# Fitting a nanobody to a DUF3718 protein

The nanobody in this tutorial covers a largely helical surface on a DUF3718 domain-containing protein from unclassified Aliiglaciecola. There, hydrophobic side chains lie beside a short, positively charged loop. Every structure and binding outcome below is computed, and none comes from an experiment.

Target: MIRKLFIILTFVMINVFYASNAKGDINTALNSLCAIVASDDYSNLQQKLTEMRTQYRLKLQHYYDGISCGGQSLIRTALLNEAHHTAQLLMKNLPKSKLTAPERDGKTLRQWINEKNLMGTPSSDVLSNQL

Starting nanobody: QVQLQESGGGLVQAGGSLRLSCAASGTTDIVLFKGWYRQAPGKEREFVAAILSDGDLDYADSVKGRFTISRDNAKNTVYLQMNSLKPEDTAVYYCAVIVFNRGTPQLYEYWGQGTQVTVSS

Predicted complex (target, then binder):
């Protein structure tokens, strides 16, 4: 009887220590990025990128490759939705080496833009201006 | 699923040095952030130093030039070399890890139990 009660109290205290963070829910911030980017919501995107930096110490380059929006990267999602303002903000927050490197499918953004017949659009101009 | 074990804390005179270690076990995921936070009595937890997934190093301004973060990937361990210690460095130091799970597109954060560092004048 007493041992079971003590174990329960100990387990609760251990869980409290593991769950001790005063930051916002990191997965809530990440889960909203696809919709924010797709809807061209520049101000909300800027707020979420700032939240990731200030509360979690993560720059976009650290988690960019881990985010998939229906199989597409954040930048490809923006470009497919003609979300030029969020595309520009995303590209400004990544180093040039990231913008020229192959993404998870082995294609660079420029190769992918070419395959999707997006050359000569505002989307391709945004990428060119950042390179 | 990740377990973190800090070590290397203790009592040291001002101007002295300590080296903290954080050994991780069970890490099969992509690690985005390995670092240290600290909490002094009656204060909020504050960032100290981290190594990011791209190799970038991040330091709080209060520790730049005095603290050095490093890692040994073979041992799955991160180190914090603390030099020129001051009484205001007295705190419980926590190891923290943020991972990305390959099977699900989610981030998880894990915390150690903490190690006490006390710097006497």

Numbering runs sequentially along each chain, without an antibody scheme. At the start, binder F33 in CDR1 rests against target R57 and L58. In CDR2, L52 and D54 meet target H62, and D58 pairs with target R57. In CDR3, I98 and L107 between them cover target I26, L30 and L58.

Each round makes replacements in the incumbent, the best binder so far.

## The basic loop and the flank of CDR3

Round 1. What happens with L52D in CDR2 and Q106R in CDR3?

Result: The design is less likely to bind, by the model. D52 forms a salt bridge with target K59, and R106 lies against target N27 as glutamine did. However, the binder shifts: despite gains elsewhere, F33 leaves target L58 and D54 stops packing against target H62.

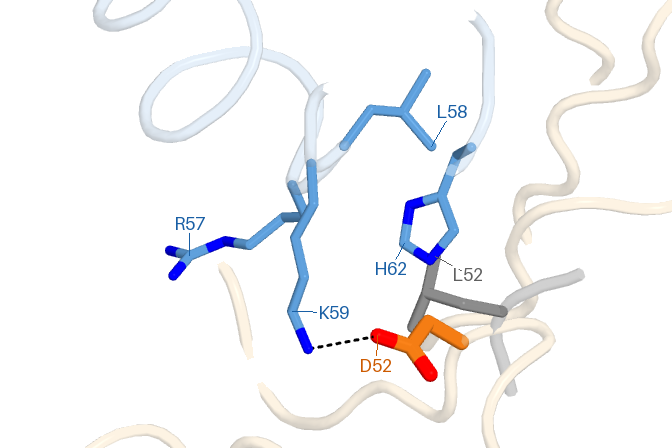
L52D beside target R57, L58, K59 and H62, with the old side chain gray, the new one orange and the target blue. Each close-up shows one of several predicted models, with close polar atoms joined by dashes; some don't hold up in repeat predictions, and the text doesn't count them.

Round 2. How does L52D fare with Y108N?

Result: Binding becomes far less likely in the model. D52 again pairs with target K59, and D54 loses its packing against target H62. Neither residue at binder position 108 makes a lasting target contact, so the contacts leave the size of the drop unexplained.

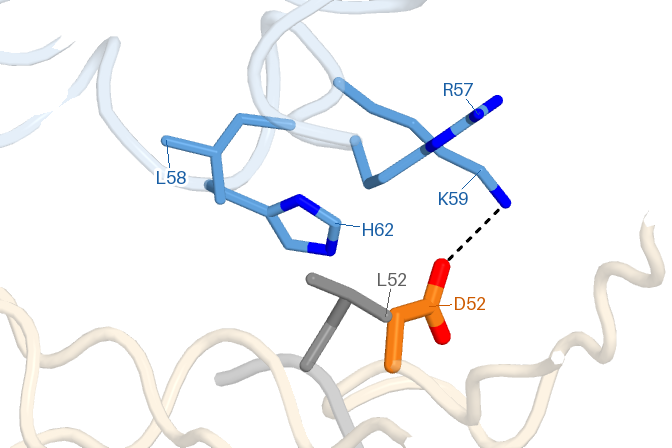
L52D with target R57, L58, K59 and H62.

Round 3. What follows from F33L in CDR1, with F100M and E109Q in CDR3?

Result: The model finds this design more likely to bind, and it becomes the incumbent. L33 still meets target R57 and L58, and M100 target G66, so neither contact requires a ring. Position 109 sheds its charge and stays peripheral. Binder L32 now reaches target H62, and D56 pairs with target K59. These gains may help, but no single replacement can take the credit.

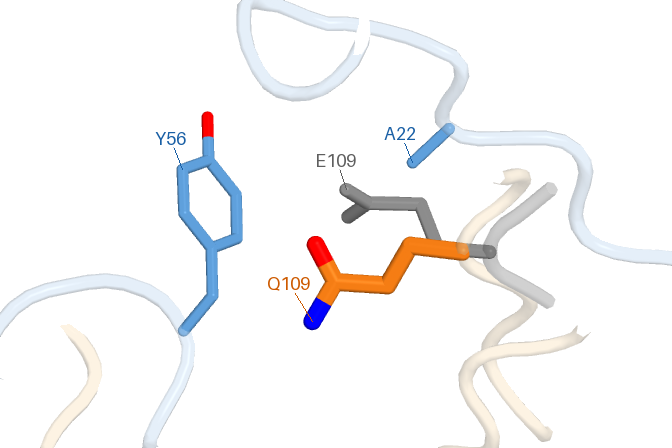
E109Q near target A22 and Y56, with the old binder overlaid on the new pose.

Round 4. What do L52D and Q109R do together?

Result: The modelled likelihood of binding is about unchanged, so the incumbent stays. D52 adds a salt bridge to target K59 and a hydrogen bond to target H62. R109 lies against target Y56, which glutamine only grazed. Extra contacts need not bring a net gain.

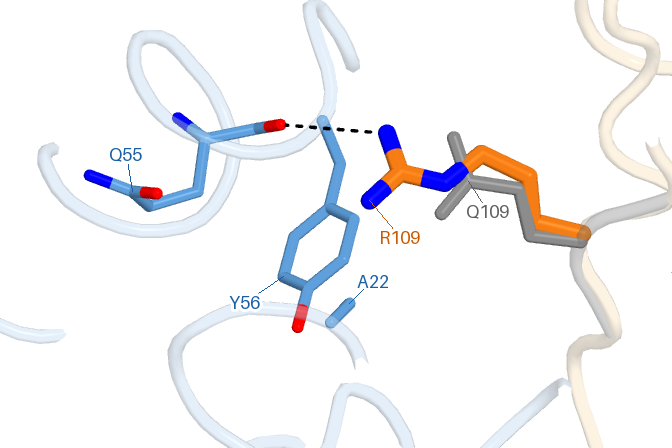
Q109R near target A22, Q55 and Y56, with the old binder overlaid on the new pose.

Round 5. What if L52D comes with its neighbor S53I?

Result: This design is about as likely to bind, by the model, and is not kept. D52 makes the same polar bonds, while isoleucine, like serine, only brushes target H62. The binder moves and M100 leaves target G66, possibly offsetting any gain.

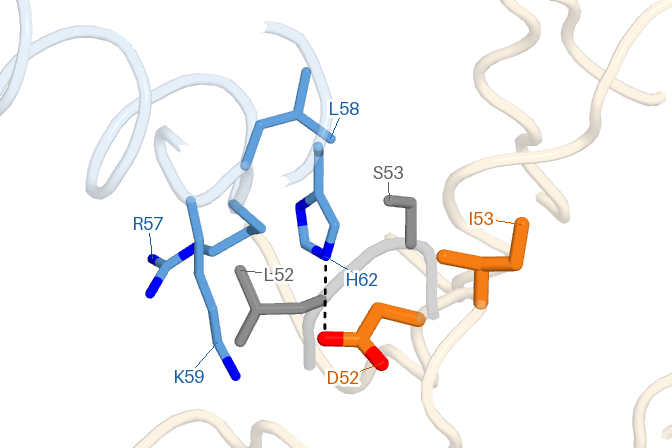
L52D and S53I beside target R57, L58, K59 and H62.

Round 6. How about D58E in CDR2, with P105G and Q109R in CDR3?

Result: The model sees little difference, and the incumbent remains. The longer E58 preserves the salt bridge to target R57. Glycine gives up most of proline's contact with target G66, while R109 meets target Y56 and binder Q106 gains a hydrogen bond to target N27. These changes may cancel out.

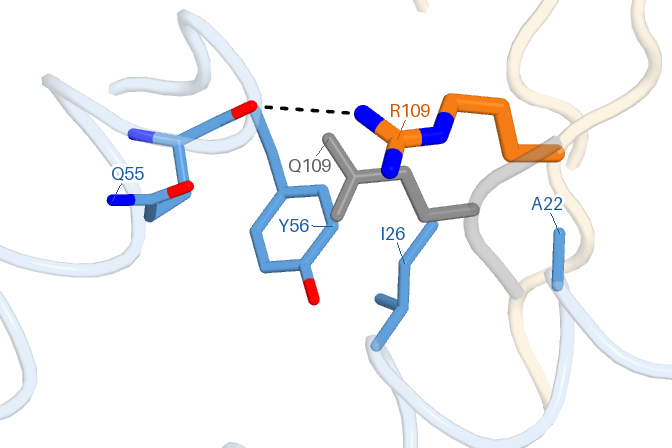
Q109R among target A22, I26, Q55 and Y56.

## Around target R57, L58 and H62

Round 7. What comes of L33F, restoring the original ring, together with Q109Y?

Result: The pair makes binding less likely, by the model. F33 touches target L58 but loses R57, and Y109 only skims target S20. In the altered pose, binder L32 leaves target H62 and I98 leaves target I26, so poorer packing is a plausible cause.

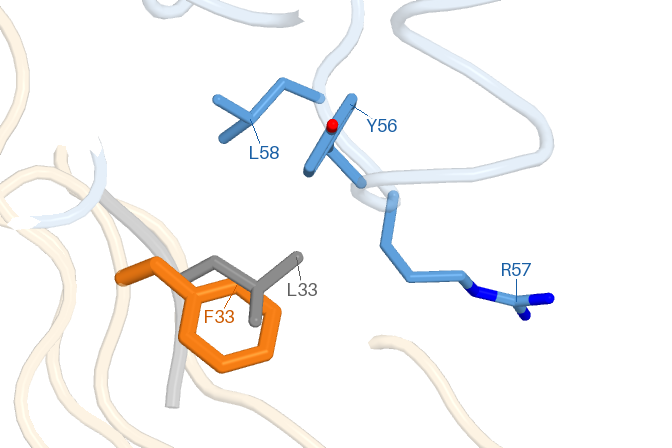
L33F beside target Y56, R57 and L58.

Round 8. How does CDR2 respond to L52F and D54K?

Result: The predicted chance of binding falls. F52 extends beyond target H62 to R57 and L58, but K54 forfeits aspartate's hydrogen bonds to target Q61 and H62 and sits near target K98. Binder D56 also loses its salt bridge. Lost polar bonds and repulsion between lysines may outweigh the ring's reach.

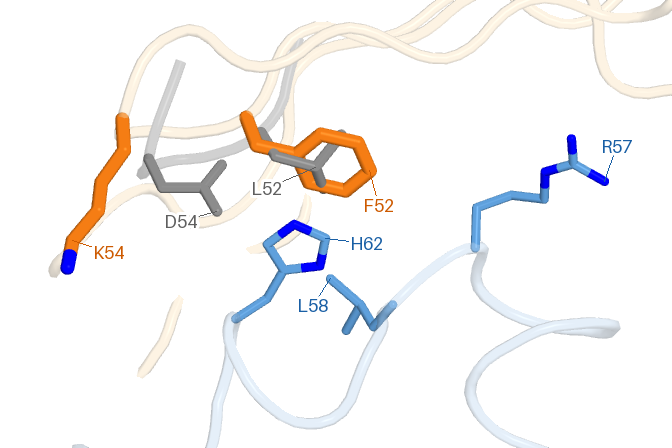
L52F and D54K near target R57, L58 and H62, with the old binder overlaid on the new pose.

## CDR3 and the helix around target N27

Round 9. What happens when tyrosines give way to serines in Y59S, Y108S and Y110S?

Result: Binding is about equally likely in the model, and the incumbent holds. Binder Y59 and Y108 only graze target R57 and N27, respectively, and Y110 has no stable partner. The serines contact little too, suggesting that these rings carry little of the interface.

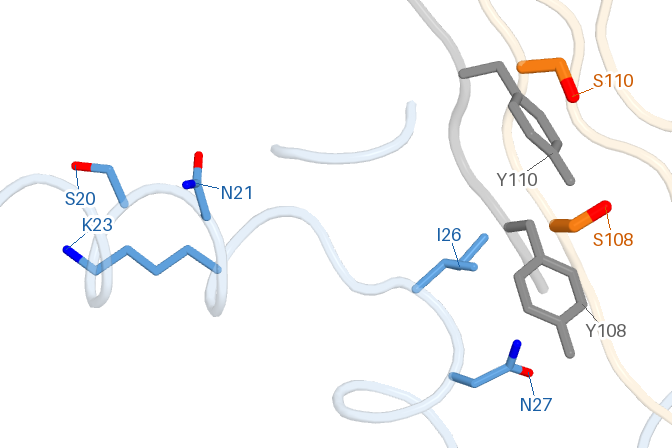
Y108S and Y110S with target S20, N21, K23, I26 and N27.

Round 10. What is the effect of pairing P105G with Q106R?

Result: By the model, the design is more likely to bind, and both replacements enter the incumbent. Glycine loosens the contact with target G66, while arginine settles against target N27, which glutamine scarcely reached. A more flexible backbone may help arginine fit, although each replacement has appeared in other company without a gain.

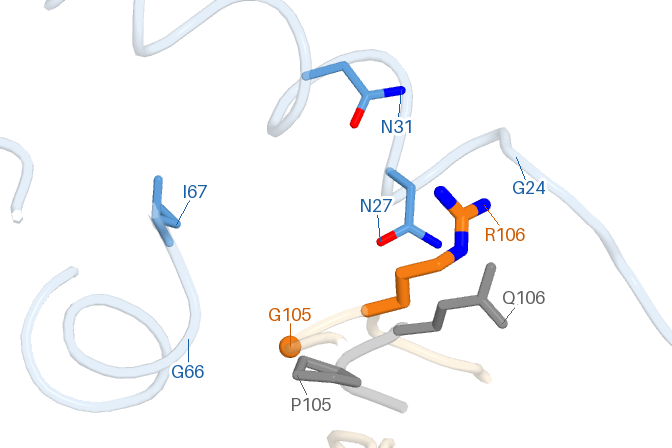
P105G and Q106R near target G24, N27, N31, G66 and I67.

Round 11. What do T104I and L107F do in the same loop?

Result: The predicted likelihood of binding stays about level, and neither is kept. F107 retains leucine's packing against target I26 and L30 and its backbone hydrogen bond to target N27, while adding target Y63, G66 and I67. Position 104 loses its faint contact. The patch seems to have room for a ring, without evident benefit.

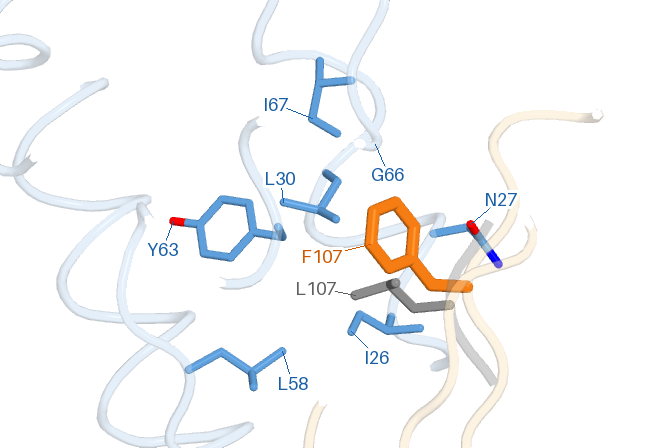
L107F among target I26, N27, L30, Y63, G66 and I67.

Round 12. How do L52H and L107M compare with the incumbent's leucines?

Result: They leave the design less likely to bind, by the model. M107 preserves leucine's contacts and adds target Y63, while H52 hydrogen bonds to the backbone of target R57. Yet binder L32 and D54 both lose hold of target H62, which may matter more.

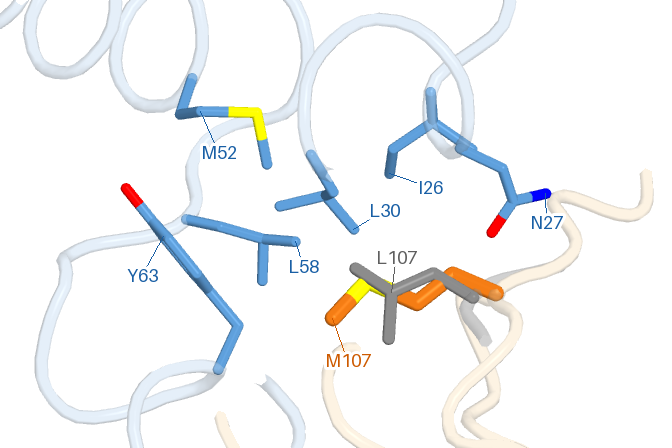
L107M among target I26, N27, L30, M52, L58 and Y63.

## Target H62 and the surrounding surface

Round 13. What if tyrosines enter both CDR2 and CDR3, as L52Y and G105Y?

Result: The model rates binding about as likely as before, so the incumbent stands. Y52 adds target L58 and the backbone of R57. Unlike glycine, Y105 reaches target L30 and I67 and hydrogen bonds to the backbone of target S68. Perhaps balancing this, binder L32 and D54 lose contacts with target H62, and L33 leaves target R57.

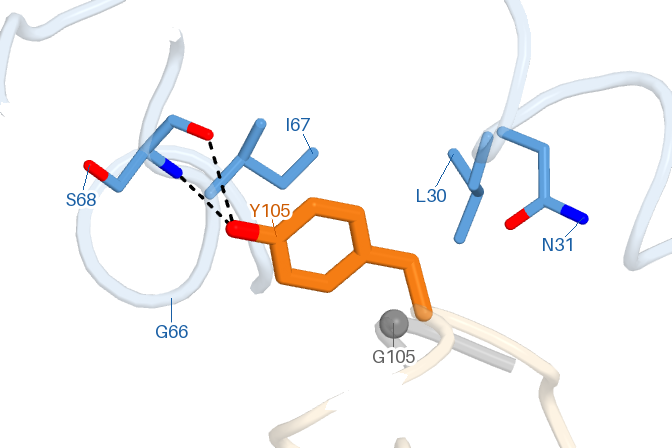
G105Y near target L30, N31, G66, I67 and S68, with the old binder overlaid on the new pose.

Round 14. How does a smaller side chain, L32V, combine with a larger one, L52F?

Result: Modelled binding becomes less likely. V32 keeps target H62 but no longer reaches target L58. F52 spreads across target R57, L58 and H62, while binder D54 stops packing against that histidine. The ring may be displacing its neighbors, though its effect is not isolated.

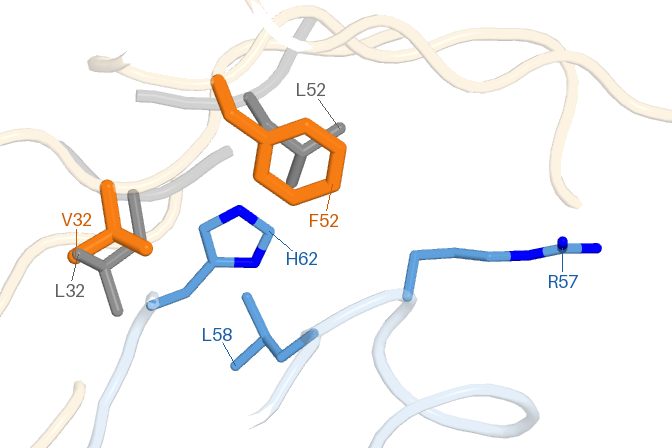
L52F and L32V beside target R57, L58 and H62.

Round 15. Where do D54T and Q109F lead?

Result: This variant is less likely to bind, the model predicts. F109 keeps target Y56 and adds A22. T54 still touches target H62, but the hydrogen bonds to it and to target Q61 vanish, as does binder D56's salt bridge. Together with round 8, this suggests that aspartate at 54 supports a polar network.

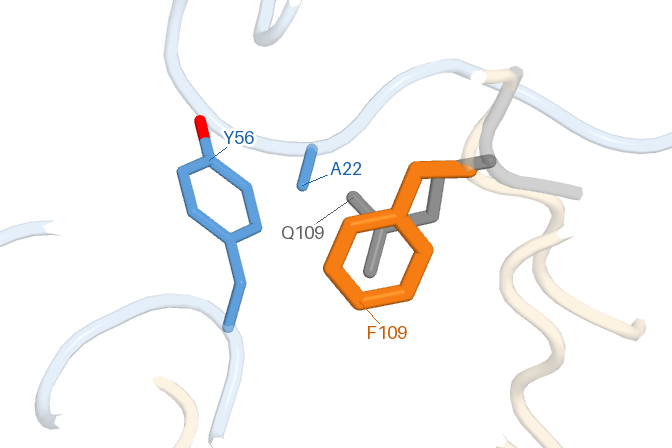
Q109F beside target A22 and Y56.

Round 16. What happens when G105Y is paired with Y108G?

Result: The model's likelihood of binding drops. This time Y105 lies against target G66 and R104, while position 108 remains marginal. The binder shifts, and L32 loses both target L58 and H62. Replacements in CDR3 can apparently disturb packing in CDR1.

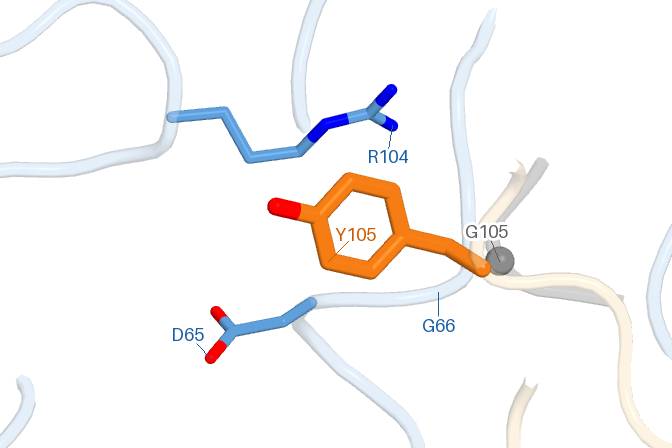
G105Y near target D65, G66 and R104, with the old binder overlaid on the new pose.

Round 17. What does combining L52D with D58E do?

Result: The design is more likely to bind, by the model, and becomes the incumbent. D52 stays against target H62, adding a hydrogen bond to it and a salt bridge to target K59. E58 pairs with target R53 as well as R57, plausibly through its longer reach. Binder D54 loses packing but keeps its hydrogen bonds. Neither replacement accompanies a gain in earlier rounds, so the benefit probably depends on context.

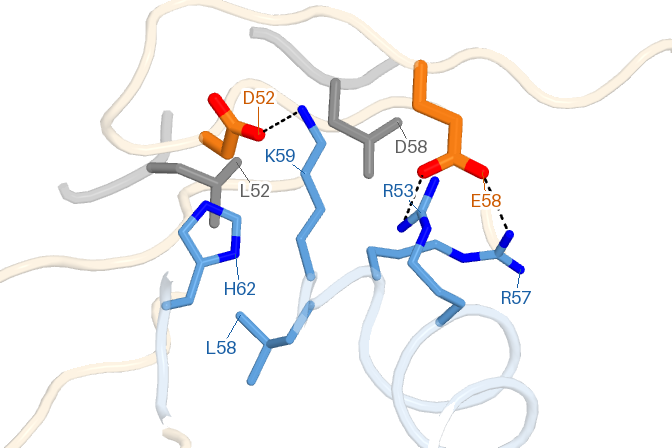
L52D and D58E with target R53, R57, L58, K59 and H62.

## The whole interface

The best design comes from round 17 and carries F33L, L52D, D58E, F100M, P105G, Q106R and E109Q. By the model, it is far more likely to bind than the starting nanobody, and its interface is predicted with confidence.

Final nanobody: QVQLQESGGGLVQAGGSLRLSCAASGTTDIVLLKGWYRQAPGKEREFVAAIDSDGDLEYADSVKGRFTISRDNAKNTVYLQMNSLKPEDTAVYYCAVIVMNRGTGRLYQYWGQGTQVTVSS

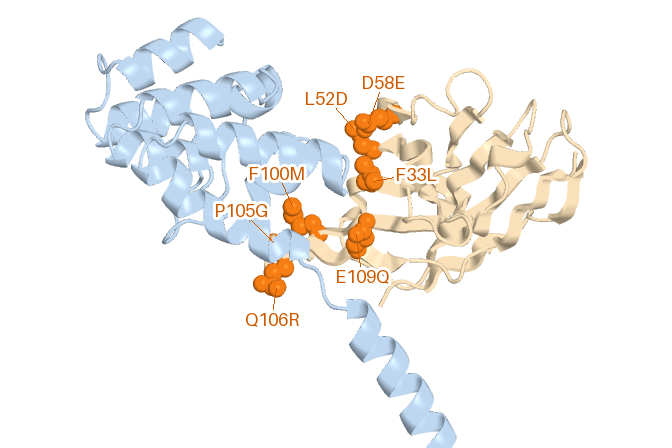
The final complex, with the target pale blue, the binder pale orange and side chains that differ from the start as orange spheres.

The predictions favor an acidic CDR2 facing the target's basic patch: D52 and D56 at target K59, E58 at target R53 and R57, and D54 hydrogen bonding to target Q61 and H62. Alongside it, they favor hydrophobic packing, with binder L32 and L33 around target L58, framework F47 against target R57, and I98 and L107 over target I26. Glycine at 105 and arginine at 106 are favored as a pair near target N27.

They argue against replacing D54 with lysine or threonine, and generally against changes that pull binder L32 away from target H62. No design with a ring at position 52 improves on its incumbent, and wider contact at 107 brings no evident gain. Even the favored D52 appears in designs predicted to fare worse, so each replacement is best judged together with its companions.